# Fitting a minibinder to a creatinase N-terminal domain-containing protein

The target surface covered by this binder combined a largely hydrophobic loop, the exposed faces of neighbouring strands, and a second loop with positive charge in and beside it. It belonged to a creatinase N-terminal domain-containing protein from unclassified Acidobacteriota, and the sequence used may be a single domain of that protein.

Target sequence: MELTEAHLRRLQSLLAAGFAPISFPLFPAQAAVEKYGFAALLQPVEAGRFQLAAQPGFLIEGNLAVLVEQGGEQWFVWKSRRVRATPKLLADLGRFREELERALEIAGIV

Starting sequence of the 81-residue minibinder: MKNFTKNEKAKYEFALKMLKALIKLIKEGGVDELFFKAVIRQILEQLGSKKLIDAFAKEFYKKVKDKKWRKIFKKILKEFQ

Predicted complex (target, then binder):
Amino acid sequence: MELTEAHLRRLQSLLAAGFAPISFPLFPAQAAVEKYGFAALLQPVEAGRFQLAAQPGFLIEGNLAVLVEQGGEQWFVWKSRRVRATPKLLADLGRFREELERALEIAGIV
Amino acid sequence: MKNFTKNEKAKYEFALKMLKALIKLIKEGGVDELFFKAVIRQILEQLGSKKLIDAFAKEFYKKVKDKKWRKIFKKILKEFQ
């Protein structure tokens, strides 16, 4: 789905909420935002709205790491790079998601 | 993409974008089994339904021929049955 004028206005709202645009070479046409070391890929949907295209993640050297469980611990991984998902990082990820979903008007409708 | 709803089509199309990205990363090097598993599990969880997962699996086997990655994918796929 292509971005409409309504999508562009919603992206401006994200900027006003402190999110910054980011691009990933692996997803060159994909809208994405980052804030305080976390990022999310955005999928445009009808009525000028967005959904999360994938779970938000921590940035490891500008790449979107995937959260995994190994050995009873949680890790953000990008290729062979690992960062342990401490309780603080997981709390920050949750805060990022809540702020983003609020700015996108997704989860606040529950 | 026969008989997919609009939402199912969007999920499936993005899953294929993720697969394309993963294949590109494998070609570049530095992808280990943990990262491969993490990405595949994320794709399958996002698809959510047997219908979409079965369609994705067919595409995966069509595009990924390496025996190691196919074996790992098959094991992960069993977790979602």

Nothing was measured in a laboratory: all structures were predicted, and every outcome was judged from the computed interface.

The starting binder met the target with two helices and the loop between them. Helix 1 lay along target Leu26 and Phe27, the loop passed target Lys79 and Arg82, and helix 2 rested on strands bearing target Val66, Val68, Val77 and Trp78. Each design was made from the best design so far and compared with it, beginning with the starting sequence. All mutations refer to the binder.

## Helix 1 and the adjoining loop

With Leu25Ala, binding was predicted to be far poorer. Binder Leu25, late in helix 1, had packed against target Leu26, Trp78 and Lys79, spanning the two target loops. With alanine there, the binder could not be placed with confidence. A methyl group probably fell short of a nonpolar surface that leucine's branched side chain had covered.

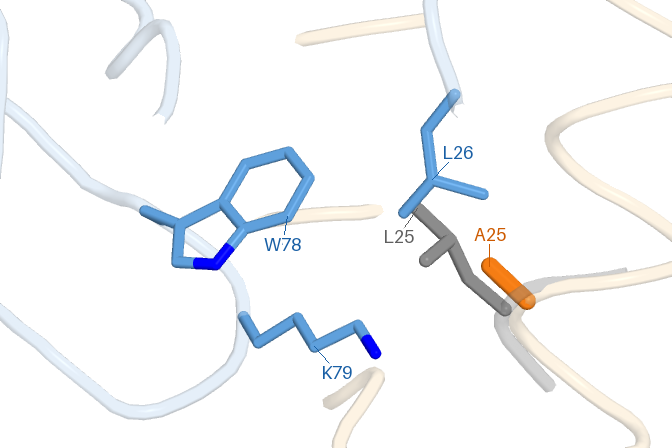
Leu25Ala beside target Leu26, Trp78 and Lys79, with the old side chain gray, the new one orange and target residues blue. These views use one predicted model apiece and draw its polar contacts as dashes; only those that persist from model to model count as bonds in the text.

Modelled binding after Asp32Tyr was weaker. Asp32, in the binder's loop, had formed a salt bridge with target Arg82. Tyrosine found no stable partner, and the binder settled in a different orientation. Removing the negative charge plausibly released an anchor that a neutral ring could not replace.

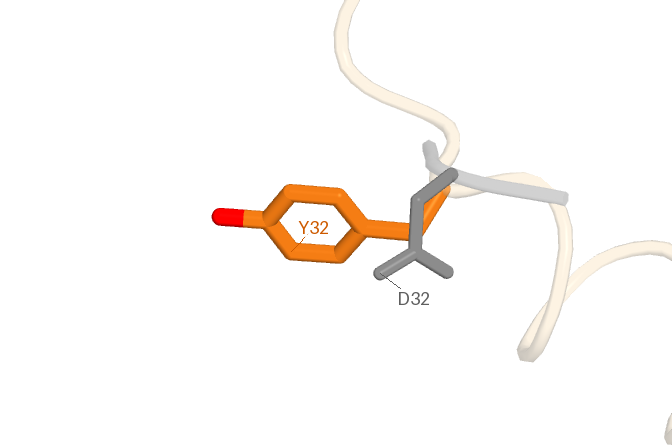
Asp32Tyr, with the old binder superimposed on the new model and no target residue drawn.

Ala21Arg was flagged by the prediction as probably much looser than the best design so far. Ala21 in helix 1 had sat against target Leu26 and Phe27, and the arginine variant gave no reliable complex. An alanine in direct contact often marks a spot where a helix approaches closely, so a long, charged side chain likely had neither room nor a suitable partner.

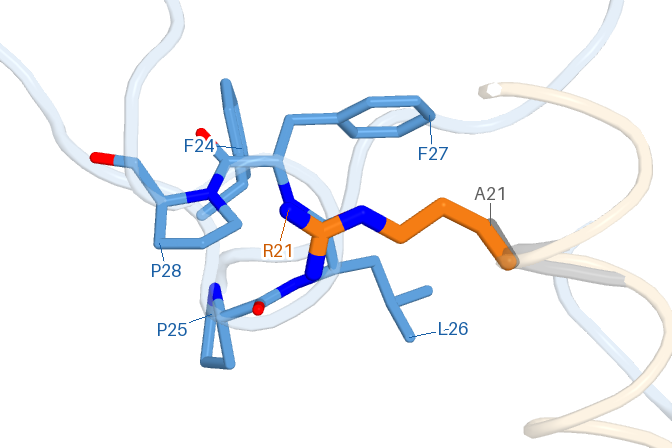
Ala21Arg overlaid on the earlier complex, near target Phe24, Pro25, Leu26, Phe27 and Pro28.

Computationally, the binder carrying Ala10Arg compared favorably with the starting design. Ala10, earlier in helix 1, had made no consistent contact. Arginine reached across to lie on target Gln43 and Val45 and form a salt bridge with target Glu46. Its aliphatic stem and charged tip appeared to suit this mixed surface, extending the interface at its edge. This became the best design so far, and Arg10 was carried forward.

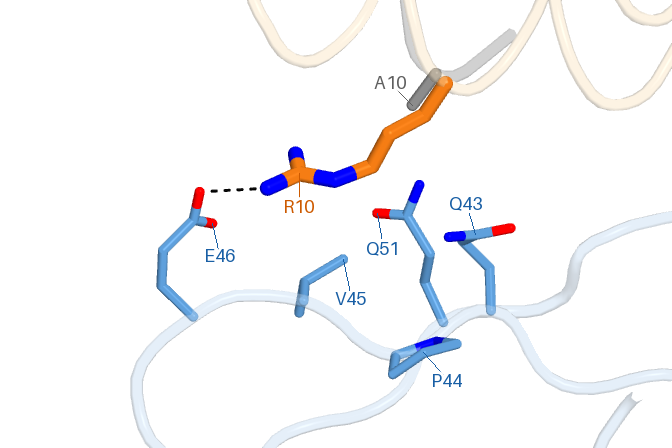
Ala10Arg beside target Gln43, Pro44, Val45, Glu46 and Gln51.

Set against that design, Leu25Asp had a strongly negative computed effect on binding. Leucine's packing on target Leu26, Trp78 and Lys79 gave way to a complex too uncertain to interpret. Aspartate might seem a match for the lysine, but burying a carboxylate beside leucine and tryptophan is costly. Together with the alanine result, this suggested that the site needed nonpolar bulk.

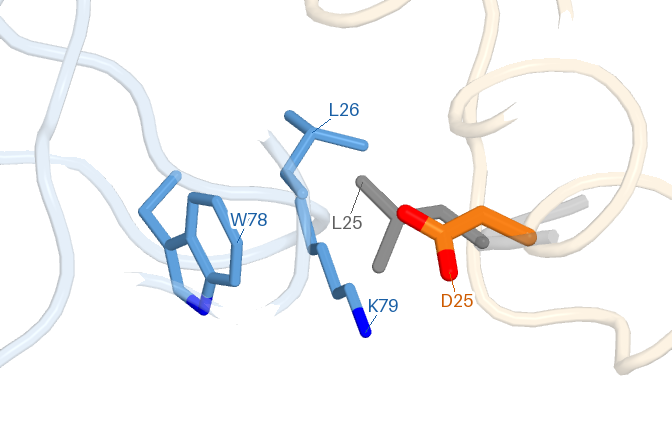
Leu25Asp beside target Leu26, Trp78 and Lys79.

When Ala21Ser/Lys24Arg was introduced, binding was expected to be much poorer. Ser21 still touched target Leu26 and gained a hydrogen bond to its backbone, but lost alanine's contact with target Phe27. Arg24, a helical turn away, lay on target Leu26 as lysine had. The new hydrogen bond may not have repaid the loss of nonpolar packing, although the effects of the two mutations could not be separated.

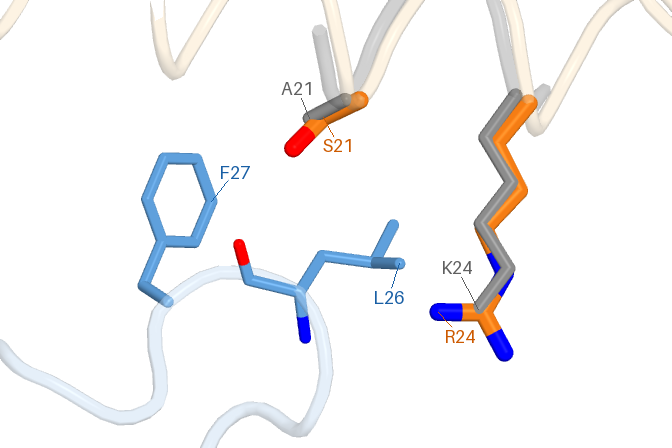
Ala21Ser/Lys24Arg beside target Leu26 and Phe27.

Predicted binding after Ala21Pro was far weaker. Where alanine had nestled against target Leu26 and Phe27, proline left the binder without a dependable placement. Proline is compact and nonpolar, but it lacks the amide hydrogen needed for helical hydrogen bonding. It probably distorted helix 1 just where the helix had to lie close to the target.

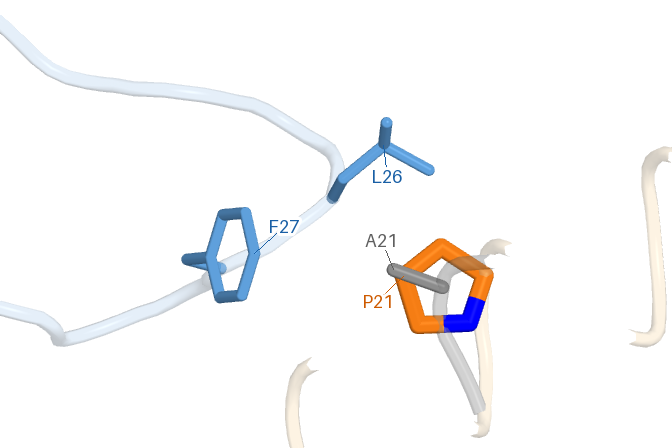
Ala21Pro overlaid on the earlier complex, near target Leu26 and Phe27.

## Contacts along both helices

The model flagged Gln46Tyr as probably much looser than the best design so far. Binder Gln46 in helix 2 had rested on target Ala54, whereas tyrosine made no lasting contact. Helix 1 was affected too: binder Phe14 left target Gln30 and Leu41, and binder Lys17 lost its hydrogen bond to target Gln30. The rigid ring may have fitted poorly and shifted how both helices sat.

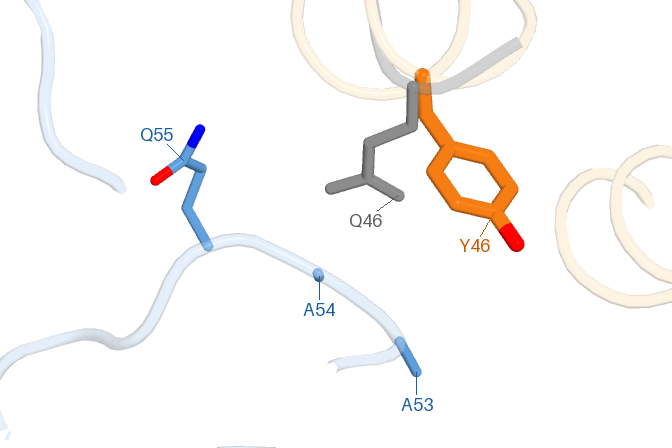
Gln46Tyr beside target Ala53, Ala54 and Gln55.

In the calculations, the binder carrying Arg10Lys bound very unfavorably compared with the best design so far. Lysine only grazed target Val45, reproducing neither arginine's packing on target Gln43 nor its salt bridge with target Glu46. Further away, binder Phe14, Met18 and Gln42 lost contact with target Gln30, Phe27 and Val66, respectively. Positive charge alone was apparently insufficient, and arginine's extra reach and flat guanidinium group likely mattered.

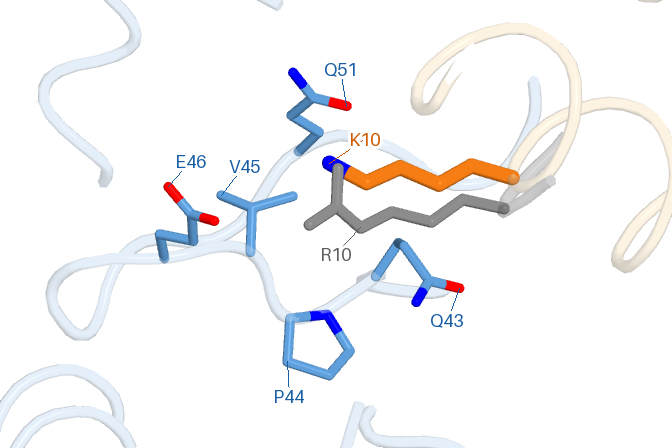
Arg10Lys beside target Gln43, Pro44, Val45, Glu46 and Gln51.

The computed comparison for Phe35Lys/Gln46Met was strongly negative for binding. In helix 2, Phe35 had covered target Val77, Trp78 and Lys79, while Gln46 had touched target Ala54. No trustworthy complex emerged with both replaced. Trading an aromatic ring for a positive charge near a target lysine was a plausible cause, but the methionine could also have contributed.

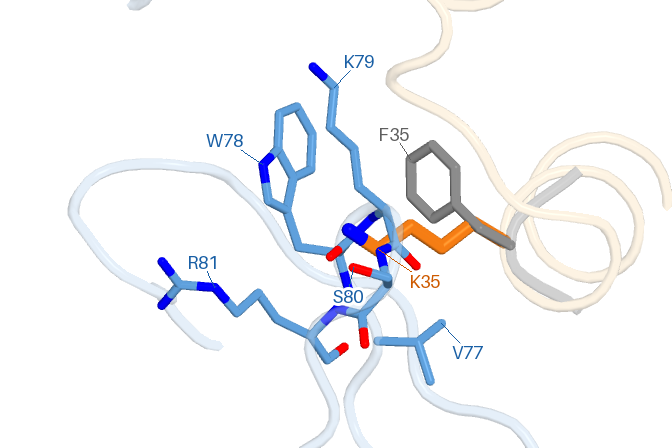
Phe35Lys overlaid on the earlier complex, near target Val77, Trp78, Lys79, Ser80 and Arg81.

With Phe14Gly/Ala21Ile, binding was predicted to be far poorer. Phe14 in helix 1 had occupied a broad site formed by target Phe27, Gln30, Leu41, Ala53 and Ala54, and Ala21 had met target Leu26 and Phe27. The variant's position on the target was unresolved. Glycine would be expected to empty the first site and branched isoleucine to crowd the second, so either could have been responsible.

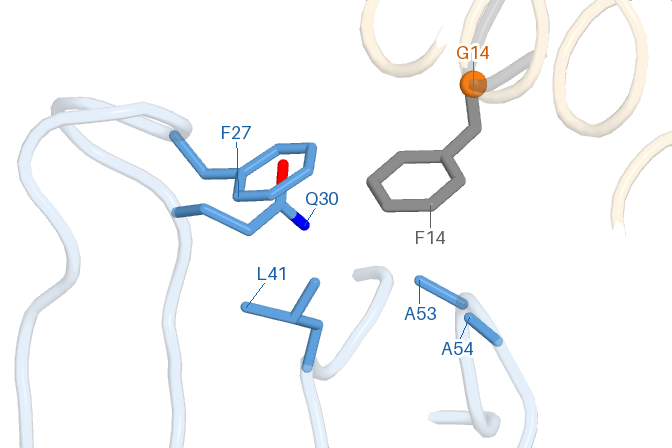
Phe14Gly overlaid on the earlier complex, near target Phe27, Gln30, Leu41, Ala53 and Ala54.

Modelled binding after Phe14Tyr was much weaker. Tyrosine stayed against target Phe27 and hydrogen-bonded to target Gln30, but no longer packed on target Leu41, Ala53 or Ala54. Binder Arg10 also came away from target Gln43 and Val45, and binder Lys6 lost a salt bridge with target Glu46. The site seemed to have no place for the added hydroxyl, which may have displaced the ring and the early part of helix 1 with it.

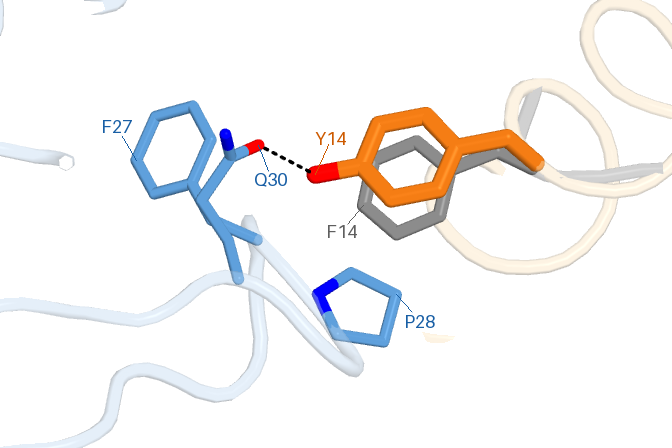
Phe14Tyr beside target Phe27, Pro28 and Gln30, with the old binder superimposed on the new model.

Met18Lys/Gly29Asp was flagged computationally as probably far looser than the best design so far. Met18 in helix 1 had lain against target Phe27, and the backbone of loop residue Gly29 had hydrogen-bonded to target Lys79. The pair of mutations yielded no convincing arrangement of the proteins. Lysine put charge at a hydrophobic contact, while aspartate may have restricted a turn that relied on glycine's flexibility; neither was tested alone.

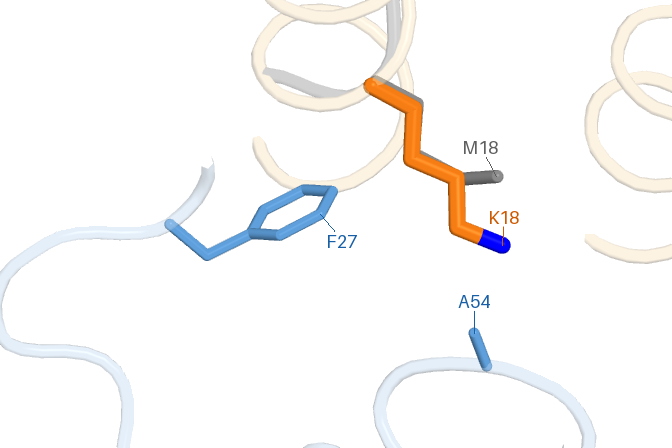
Met18Lys overlaid on the earlier complex, near target Phe27 and Ala54.

## Helix 2 and the turn leading into it

Computationally, the binder carrying Phe35Tyr bound favorably compared with the best design so far. Tyrosine packed on target Val77, Trp78 and Lys79 just as phenylalanine had, so the contacts did not explain the gain. The aromatic face was preserved, and this site apparently had room for a hydroxyl, unlike the one around binder Phe14. Tyr35 joined Arg10 in the new best design so far.

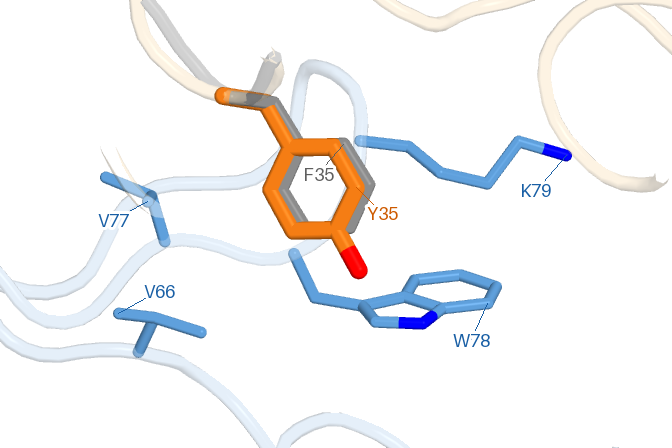
Phe35Tyr beside target Val66, Val77, Trp78 and Lys79.

Against this design, Lys24Ala/Tyr35Lys had a large negative computed effect on binding. The mutations removed the lysine stem that had touched target Leu26 and the ring that had covered target Val77, Trp78 and Lys79, and the binder could no longer be positioned reliably. Both designs with Lys35 were consistent with a need for an aromatic residue there, though each carried another mutation.

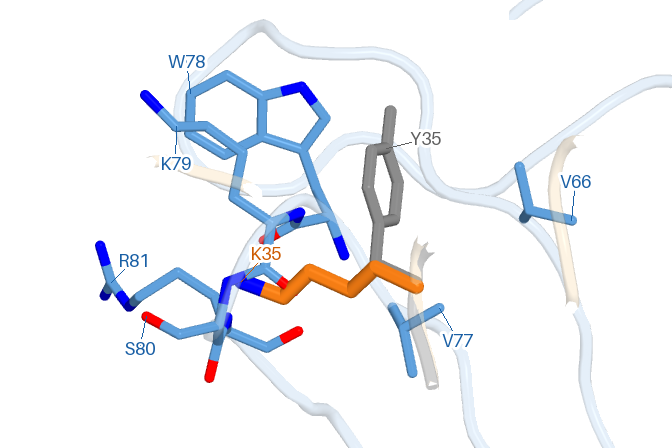
Tyr35Lys overlaid on the earlier complex, near target Val66, Val77, Trp78, Lys79, Ser80 and Arg81.

When Ala21Lys/Asp32Glu was made, binding was expected to be much poorer. Ala21 had packed on target Leu26 and Phe27 and Asp32 had paired with target Arg82, but the variant's model was too uncertain to show what replaced them. Glutamate kept the negative charge while lengthening the side chain. Lys21 was the likelier culprit, given the earlier arginine result, although this design did not isolate it.

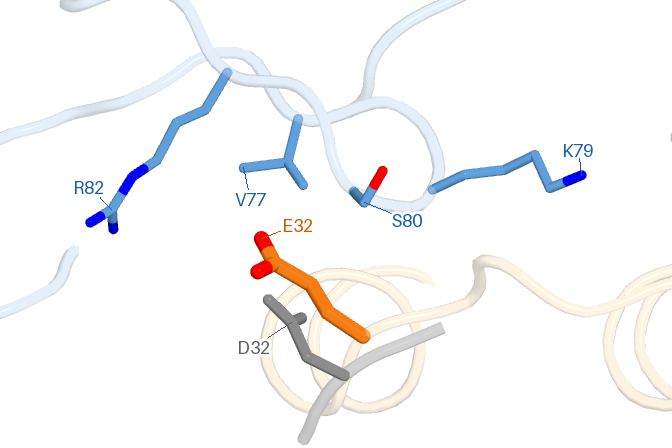
Asp32Glu beside target Val77, Lys79, Ser80 and Arg82.

Predicted binding after Glu33Asp/Ala38Gly was stronger. Position 33 in helix 2 had no regular target contact before or after, and Gly38 only brushed target Val66 and Val68, on which alanine had packed. The gains appeared nearby: binder Asp32 formed a backbone-to-backbone hydrogen bond with target Lys79 and packed on target Ser80, while binder Leu34 reached target Val77. In exchange, binder Phe14, Leu34 and Gln42 lost contact with target Ala54, Arg82 and Val66, respectively.

Removing a methyl group may have let helix 2 settle differently, or aspartate may have steadied the start of the helix. Neither mutation could be credited alone, and both were carried into the new best design so far.

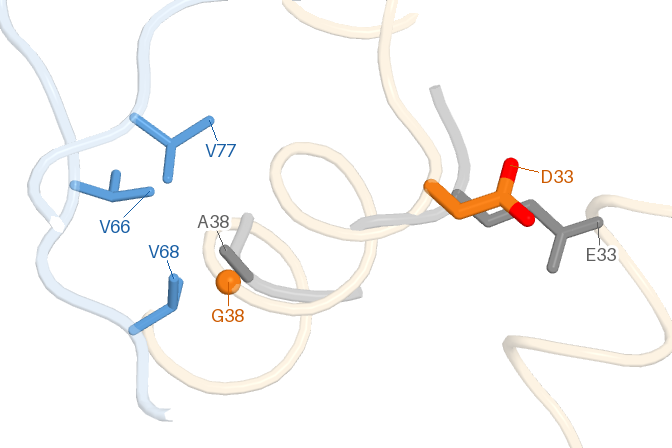
Glu33Asp/Ala38Gly with target Val66, Val68 and Val77.

The prediction flagged Gly30Gln as probably looser than that design. Gly30 in the binder's loop had made a backbone-to-backbone hydrogen bond with target Ser80; the glutamine instead leaned on target Lys79. That lysine lost its salt bridge with binder Glu28 and its hydrogen bond to the backbone of binder Gly29, although binder Phe14 regained target Ala54. Adding a side chain probably disturbed a turn whose shape aligned these polar contacts.

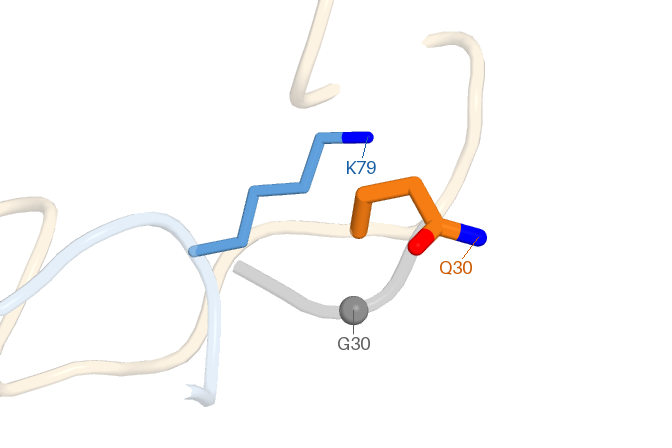
Gly30Gln beside target Lys79.

## The whole interface

The best design overall carried Ala10Arg/Glu33Asp/Phe35Tyr/Ala38Gly. Its modelled interface was confident, and it was predicted to bind far better than the starting design.

Final sequence: MKNFTKNEKRKYEFALKMLKALIKLIKEGGVDDLYFKGVIRQILEQLGSKKLIDAFAKEFYKKVKDKKWRKIFKKILKEFQ

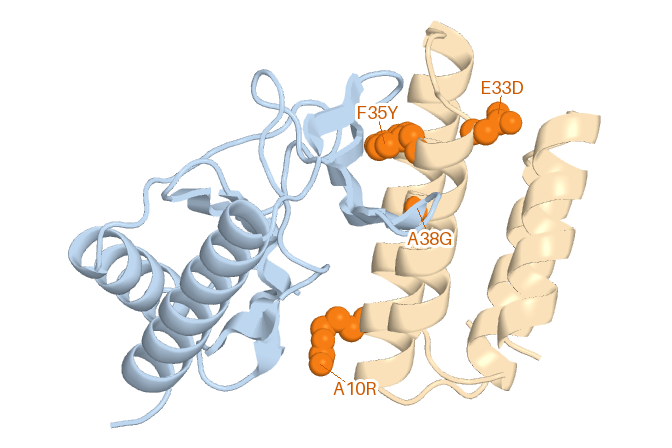
The final complex, with the target pale blue, the binder pale orange and side chains that differ from the start shown as orange spheres.

The predictions favored a closely fitted nonpolar face on helix 1: an unmodified phenyl ring at binder position 14, a small alanine at 21 and a bulky leucine at 25. With binder Met18, these covered target Leu26, Phe27, Leu41 and Trp78. At the edge, they favored arginine over alanine or lysine at position 10. In the final model, that arginine packed on target Gln43 and Val45, while binder Lys6 supplied the salt bridge to target Glu46.

In the loop, they favored keeping acidic Glu28 and Asp32 opposite target Lys79 and Arg82, with glycines presenting the backbone to target Lys79 and Ser80. On helix 2, they preferred tyrosine at 35 against target Val66, Val77, Trp78 and Lys79, Asp33 and Gly38 as a pair, and glutamine at 46 beside target Ala53 and Ala54.

The changes to avoid, by these predictions, were charge in the nonpolar contacts, a smaller residue at 25, bulk or proline at 21, glutamine in place of Gly30, and tyrosine at 14, 32 or 46. A new hydrogen bond did not make up for lost packing in the designs that traded one for the other on helix 1, so the models favored preserving that fit while adding contacts at its edge.